Student: A phenylalanine on a target helix sits amid the charged side chains of this site. The target is a DUF3788 domain-containing protein from Pseudomonadota, and the binder is a nanobody.

Target sequence: MNFRARHDSQQESDWQQSPAIGDRIADKSAPPDEPAVRDWIGPAAFKHWVALQGWIDKSYPGVFVPEWLYGGKKRGWTLRYKKTKAFCTLQPGYRLLSVQVVLGRAEREKFEERRYFWRPQLVKLYDEAHAYPDGKWLAVPISSAEDRHEVTELMSMKRPPTA

Starting nanobody: QLQLVESGGGLVQAGGSLRLSCTASGSFYDAGWFRQGPGKEREFVAVIRKVGGSAYYVDSVKGRFTISRDNAKNTLYLQMNSLKSEDTAVYYCAATISLDDFRTYWGKGTRVTVSS

Predicted complex (target, then binder):
Amino acid sequence: MNFRARHDSQQESDWQQSPAIGDRIADKSAPPDEPAVRDWIGPAAFKHWVALQGWIDKSYPGVFVPEWLYGGKKRGWTLRYKKTKAFCTLQPGYRLLSVQVVLGRAEREKFEERRYFWRPQLVKLYDEAHAYPDGKWLAVPISSAEDRHEVTELMSMKRPPTA
Amino acid sequence: QLQLVESGGGLVQAGGSLRLSCTASGSFYDAGWFRQGPGKEREFVAVIRKVGGSAYYVDSVKGRFTISRDNAKNTLYLQMNSLKSEDTAVYYCAATISLDDFRTYWGKGTRVTVSS
């Protein structure tokens, strides 16, 4: 009777780490397609992903050309809406969708003018955001319809929708 | 330009109730109530948002105060129940007109005094 420990390549397969919440899509070989985004961010966040893009297209018809950008292993793939300057950037993370909006001086003045009507979590995010030379970069997490609606209010503040 | 006129303030015993009203000169988007107590900074009390109609409150008034709006009358309300002496303040109505006009418009205030 011959007893041996298994040492084949199946038993020696690489240890795989589970993604942490917020981990970006980091495979630089190609931007993700829609199924890859859905699978990464999850079905709940994917509803907001679709709804936000739909709202932008309806509110700003023909204005923006969305573009996938690769920002390295940490930032991963992001979807930027831009005309001359960046309008917003959708940031798909593992089970976490966020939207980056940059508030320059003019936008910060508008934000402060109605400060009391923003939800407290957004005000906290704004107050804690780093001030770069081009402004405050807000990465707004989207986990509810309320989050999604409020970020569209920020977008409207940057650029009024064509009605 | 939006004009806001508060009413309904007065003197009330602790444990009592008051209902504040704020009539706007036209339709408004988001609206809320703020208050300034003696020697204090103006503070948030309650907001009712246009989208979804959701309302939120400062923790100290949760369960006691209810904000509501009647869009047909361009009117905002604050029902204040179980009043406490620390609720003594001048109460201000505030509103915005639209997402295109970022200014907050303020009323002149109505005084609420809660006696023990």
């Amino acid at each position: 009777m011959n007893f041996r420990a298994r040492h084949d390549s199946q038993q020696e397969s690489d240890w795989q780490q589970s993604p942490a919440i917020g981990d970006r899509i980091a495979d630089k070989s190609a931007p993700p397609d829609e199924p890859a985004v859905r699978d990464w961010i999850g079905p709940a966040a994917f509803k907001h992903w679709v709804a936000l893009q739909g709202w932008i297209d309806k509110s700003y018809p023909g204005v923006f050309v969305p573009e996938w950008l690769y920002g390295g292993k940490k930032r991963g793939w992001t979807l930027r809406y831009k005309k001359t300057k960046a309008f917003c950037t959708l940031q798909p993370g593992y089970r976490l969708l966020s939207v980056q909006v940059v508030l320059g001086r003019a936008e910060r003045e508008k934000f402060e003018e109605r400060r009391y009507f923003w939800r407290p979590q957004l005000v906290k995010l704004y107050d804690e955001a780093h001030a770069y030379p081009d402004g405050k970069w807000l990465a707004v997490p989207i986990s509810s319809a309320e989050d999604r609606h409020e970020v569209t209010e920020l977008m409207s503040m940057k650029r009024p929708p064509t009605a | 330009q939006l004009q806001l006129v508060e009413s309904g303030g007065g003197l009330v015993q602790a444990g009592g109730s008051l209902r504040l009203s704020c009539t706007a000169s036209g339709s408004f988007y988001d609206a809320g109530w703020f208050r300034q107590g003696p020697g204090k900074e103006r503070e948030f009390v309650a907001v009712i948002r246009k989208v979804g109609g959701s309302a939120y409150y400062v923790d100290s008034v949760k369960g006691r105060f209810t904000i509501s709006r009647d869009n047909a009358k361009n009117t905002l309300y604050l029902q204040m129940n179980s009043l406490k002496s620390e609720d003594t303040a001048v109460y201000y109505c505030a509103a915005t007109i639209s997402l295109d006009d970022f200014r907050t418009y303020w009323g002149k205030g109505t005084r609420v005094t809660v006696s023990s």

How do they meet?

Tutor: That is target F117, touched by binder D30, V47, T96 and T104. Nearby, binder D30 pairs with target R114, and binder R49 with target E153. Numbering is sequential along each chain, without an antibody scheme. The structures are computed, so every effect on binding is a prediction too. Each design is compared with the reference, the best variant so far.

Student: What does L99P do in the binder's CDR3 loop?

Tutor: It is predicted to improve binding, and becomes the reference. Leucine rests against target E153 and S156, whereas proline only grazes them and R114. Binder R49 also gains a salt bridge to target E150. Proline's restricted backbone may hold the loop in a useful shape.

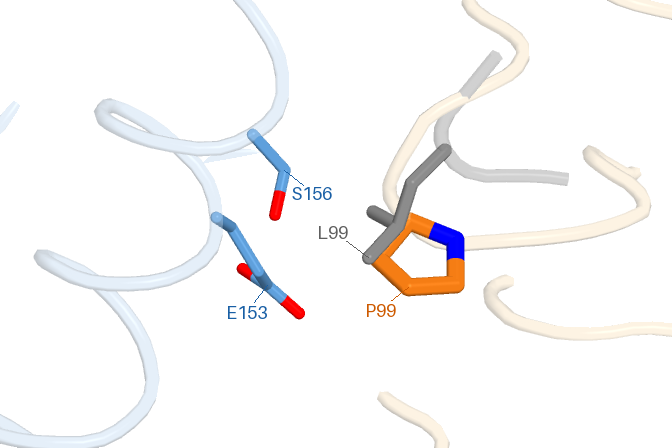
L99P beside target E153 and S156, with the old side chain gray, the new one orange and target residues blue. These views use one predicted model apiece and draw its polar contacts as dashes; the description keeps to bonds found in a majority of the models.

Student: And R49N, in CDR2?

Tutor: Computed binding goes down sharply. Arginine forms salt bridges with target E150 and E153 and a hydrogen bond to the F117 backbone. The mutant cannot be placed reliably, but short, neutral asparagine presumably cannot replace that network.

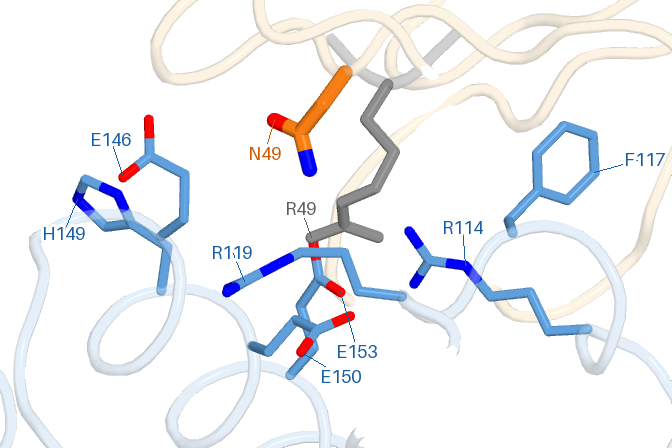
R49N with target R114, F117, R119, E150 and E153.

Student: What about D30E+A31W in CDR1?

Tutor: The predicted effect is strongly negative. In the reference, D30 pairs with target R114 and A31 brushes target F117. The new contacts are too uncertain to describe. Crowding is plausible, though neither mutation can be blamed alone.

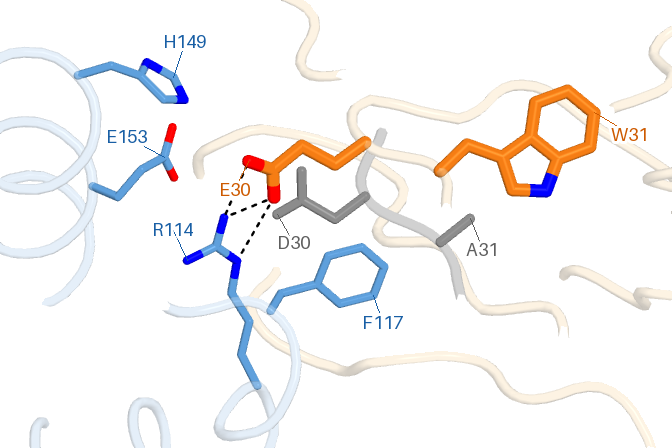
D30E+A31W with target R114, F117, H149 and E153.

Student: How does V51I fare in CDR2?

Tutor: Computed binding is about unchanged, so the reference stays. Both side chains lie against target H149, and the extra carbon finds no new partner. Binder R49 loses its salt bridge to target E150, without an evident net cost.

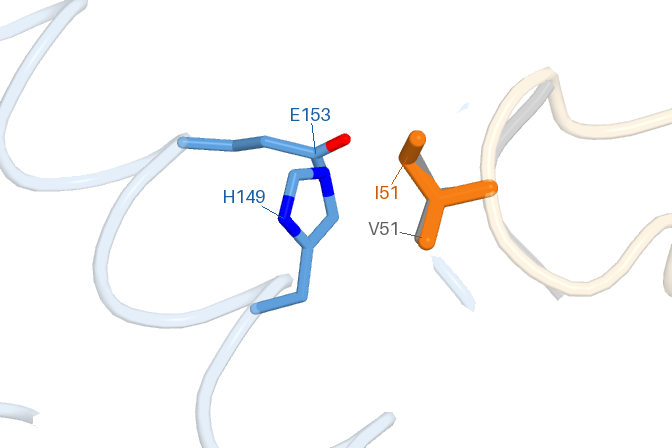
V51I beside target H149 and E153.

Student: What happens with D30M?

Tutor: It is predicted to impair binding severely. Methionine still touches target F117 but gives up the salt bridge to R114. New backbone hydrogen bonds between binder S98 and D101 and that arginine do not compensate. A long, nonpolar side chain may fit poorly between target R114 and E153.

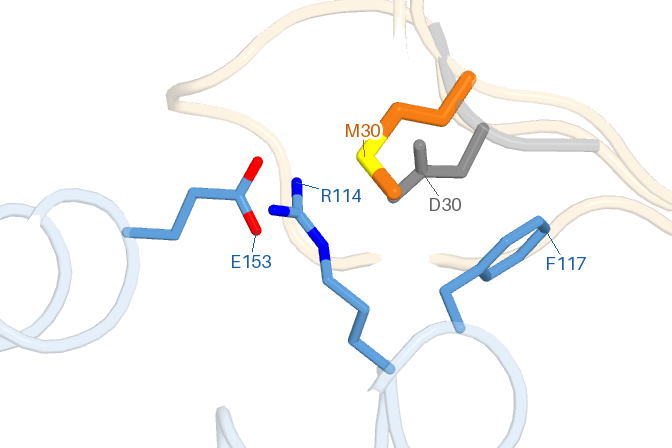
D30M with target R114, F117 and E153.

Student: And V47I, in the framework?

Tutor: Computed binding goes down. Valine touches target F117, while isoleucine reaches Y116 as well. The contacts do not explain the loss.

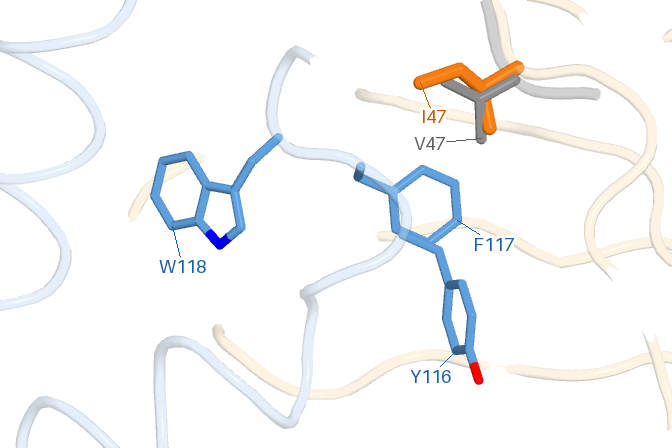
V47I beside target Y116, F117 and W118.

Student: What about A94Y, at the base of CDR3?

Tutor: The predicted effect is large and negative. Alanine lies just within reach of target F117, and the tyrosine variant has no dependable binding arrangement. There may be no room for a ring here.

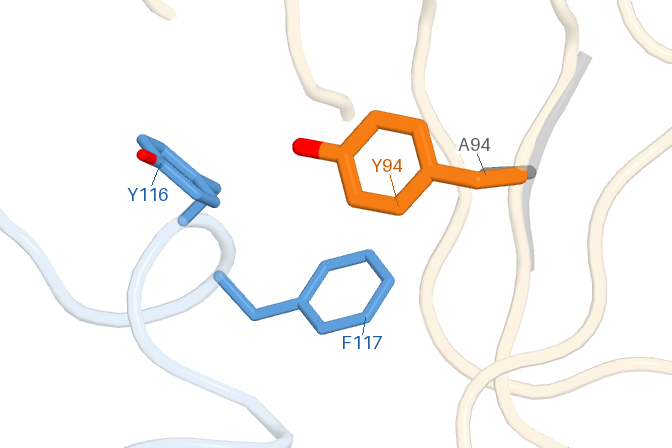
A94Y beside target Y116 and F117.

Student: What does A31L do?

Tutor: Predicted binding holds level, and alanine stays. Leucine, like alanine, only skims target F117, while binder S98 gains a backbone hydrogen bond to target R114. The position apparently accepts some bulk without profiting from it.

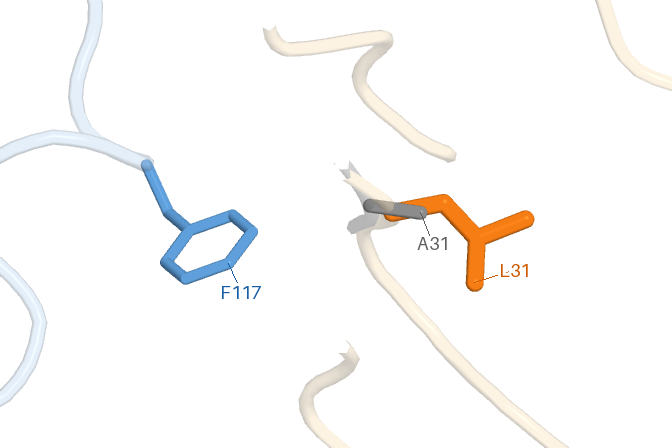
A31L beside target F117.

Student: How about D100S in CDR3?

Tutor: Computed binding goes up, making L99P+D100S the reference. Aspartate makes only glancing contact with target S156, P160 and P161, whereas serine settles against S156 and P160. A small, neutral side chain probably suits this uncharged patch better than a carboxylate, which is costly to strip of water.

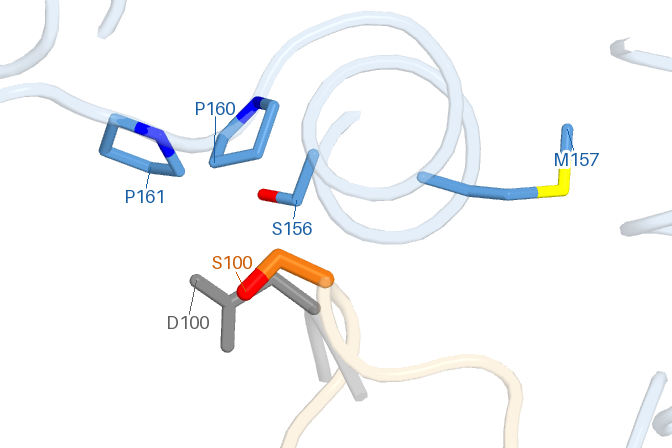
D100S with target S156, M157, P160 and P161.

Student: And Y56F, just past the CDR2 turn?

Tutor: The predicted effect is neutral, so tyrosine remains. Either ring lies against target R119 and P120, suggesting that the hydroxyl adds little.

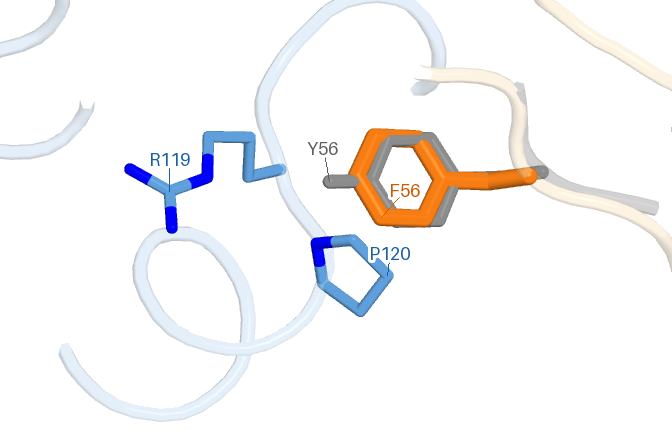
Y56F beside target R119 and P120.

Student: What comes of R49Q+S100W?

Tutor: The pair is predicted to impair binding greatly. Glutamine keeps the hydrogen bond to the target F117 backbone and the R119 contact, but loses the salt bridges to E150 and E153. Tryptophan trades target S156 and P160 for P161, and binder F102 picks up target M157. Losing the charge is a plausible cause, consistent with R49N, but tryptophan could contribute too.

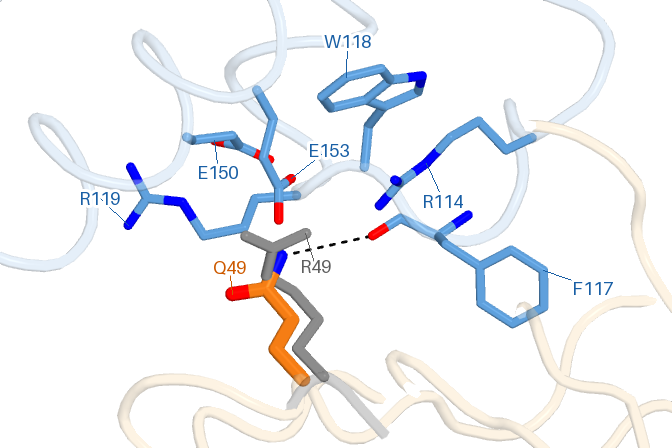
R49Q with target F117, R119, E150 and E153.

Student: What about D30N?

Tutor: Computed binding stays about the same, and aspartate is retained. Asparagine keeps touching target F117 and loses the R114 salt bridge, but replaces a like-charge encounter with E153 by a hydrogen bond. These changes may offset each other. Elsewhere, binder D101 gains a backbone hydrogen bond to target R114, and binder F102 leaves target E113.

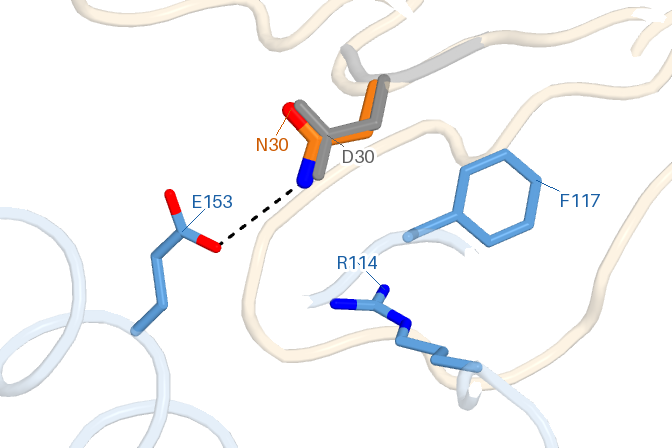
D30N with target R114, F117 and E153.

Student: And A31P+S100T?

Tutor: The predicted effect is negative. Proline grazes target F117 much as alanine does. Threonine lacks serine's close fit against target S156 and P160, merely brushing S156 and P161. Binder P99 loses contact with target E153, binder F102 shifts from target E113 to M157, and binder F34 gains target F117. CDR3 may sit less well, but the mutations' effects cannot be separated.

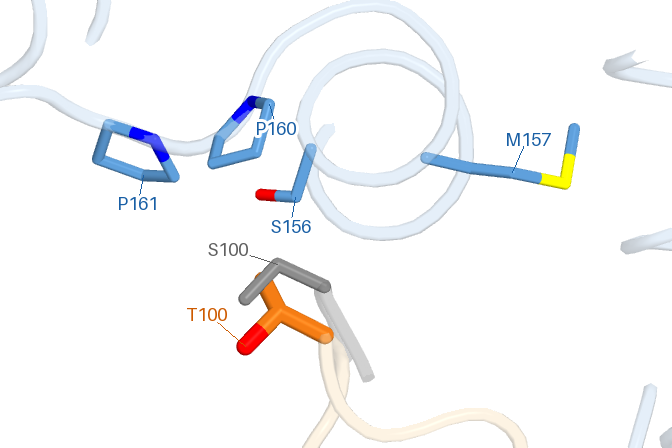
S100T with target S156, M157, P160 and P161.

Student: How does V51F+T104V fare?

Tutor: It is predicted to improve binding, and both mutations join the reference. At binder position 51, phenylalanine extends valine's contact with target H149 to A145 and E146. In CDR3, threonine touches target F117 and hydrogen-bonds to the E113 backbone; valine gives up that bond and nestles against E113, R114 and F117. Broader packing along the helices may explain the gain, though neither mutation can take the credit alone.

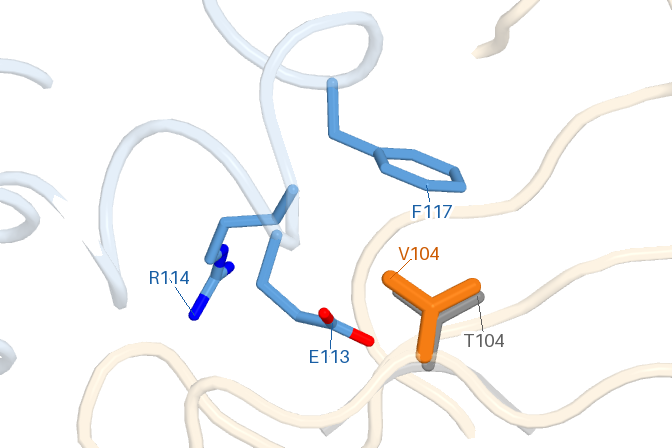
T104V with target E113, R114 and F117.

Student: What does D30N do on this reference?

Tutor: Predicted binding is again essentially unchanged, so D30 stays. Asparagine keeps target F117, shedding both the R114 salt bridge and the repulsion from E153, while binder F34 gains contact with F117. This time it forms no hydrogen bond to E153, so that bond seems unnecessary for tolerating it.

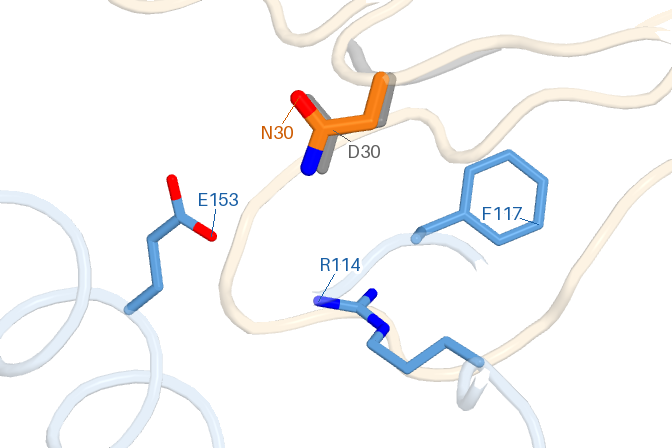
D30N beside target R114, F117 and E153.

Student: And D30F?

Tutor: Computed binding goes down steeply. The ring touches target R114, F117 and E153 but cannot form aspartate's salt bridge. Binder Y29 loses its hydrogen bond to target H149, and binder T96 and V104 lose contact with target F117 and E113, respectively. Since asparagine is tolerated and methionine is not, bulk and lost polarity are likelier causes than lost charge.

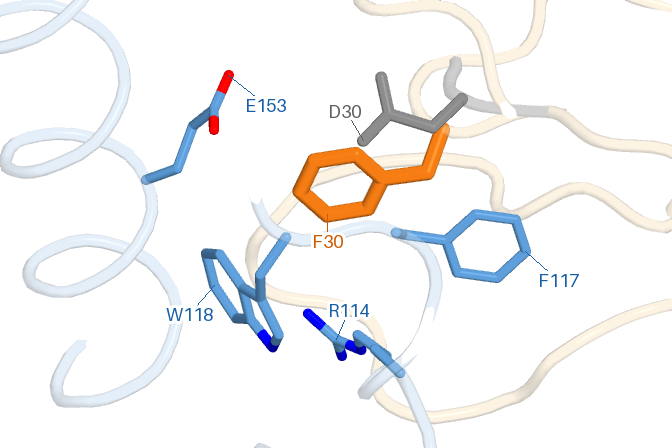
D30F with target R114, F117, W118 and E153.

Student: Which design ranks highest overall?

Tutor: L99P+D100S+V51F+T104V, with far better predicted binding than the start and a confidently modeled interface.

Its sequence: QLQLVESGGGLVQAGGSLRLSCTASGSFYDAGWFRQGPGKEREFVAVIRKFGGSAYYVDSVKGRFTISRDNAKNTLYLQMNSLKSEDTAVYYCAATISPSDFRVYWGKGTRVTVSS

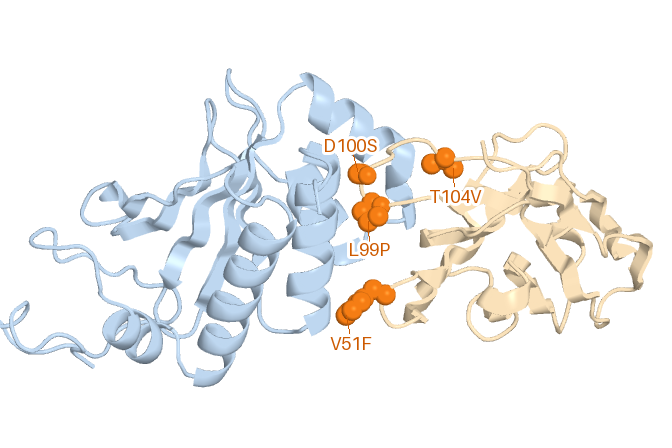
The final complex, with the target pale blue, the binder pale orange and the side chains that differ from the start as orange spheres.

Student: So what does this target want from a binder?

Tutor: The predictions favor surrounding target F117 with compact side chains, such as binder V47, T96 and V104, while the rings of binder F34 and F44 meet target Y116. They favor arginine at binder position 49, facing target E150 and E153, and a short polar residue, aspartate or asparagine, at binder position 30.

Elsewhere on the binder, they favor proline at 99, serine at 100, and F51 together with V104, while either tyrosine or phenylalanine serves at 56. They argue against removing the charge at 49, placing large nonpolar residues at 30, or introducing isoleucine at 47 or tyrosine at 94, close to target F117.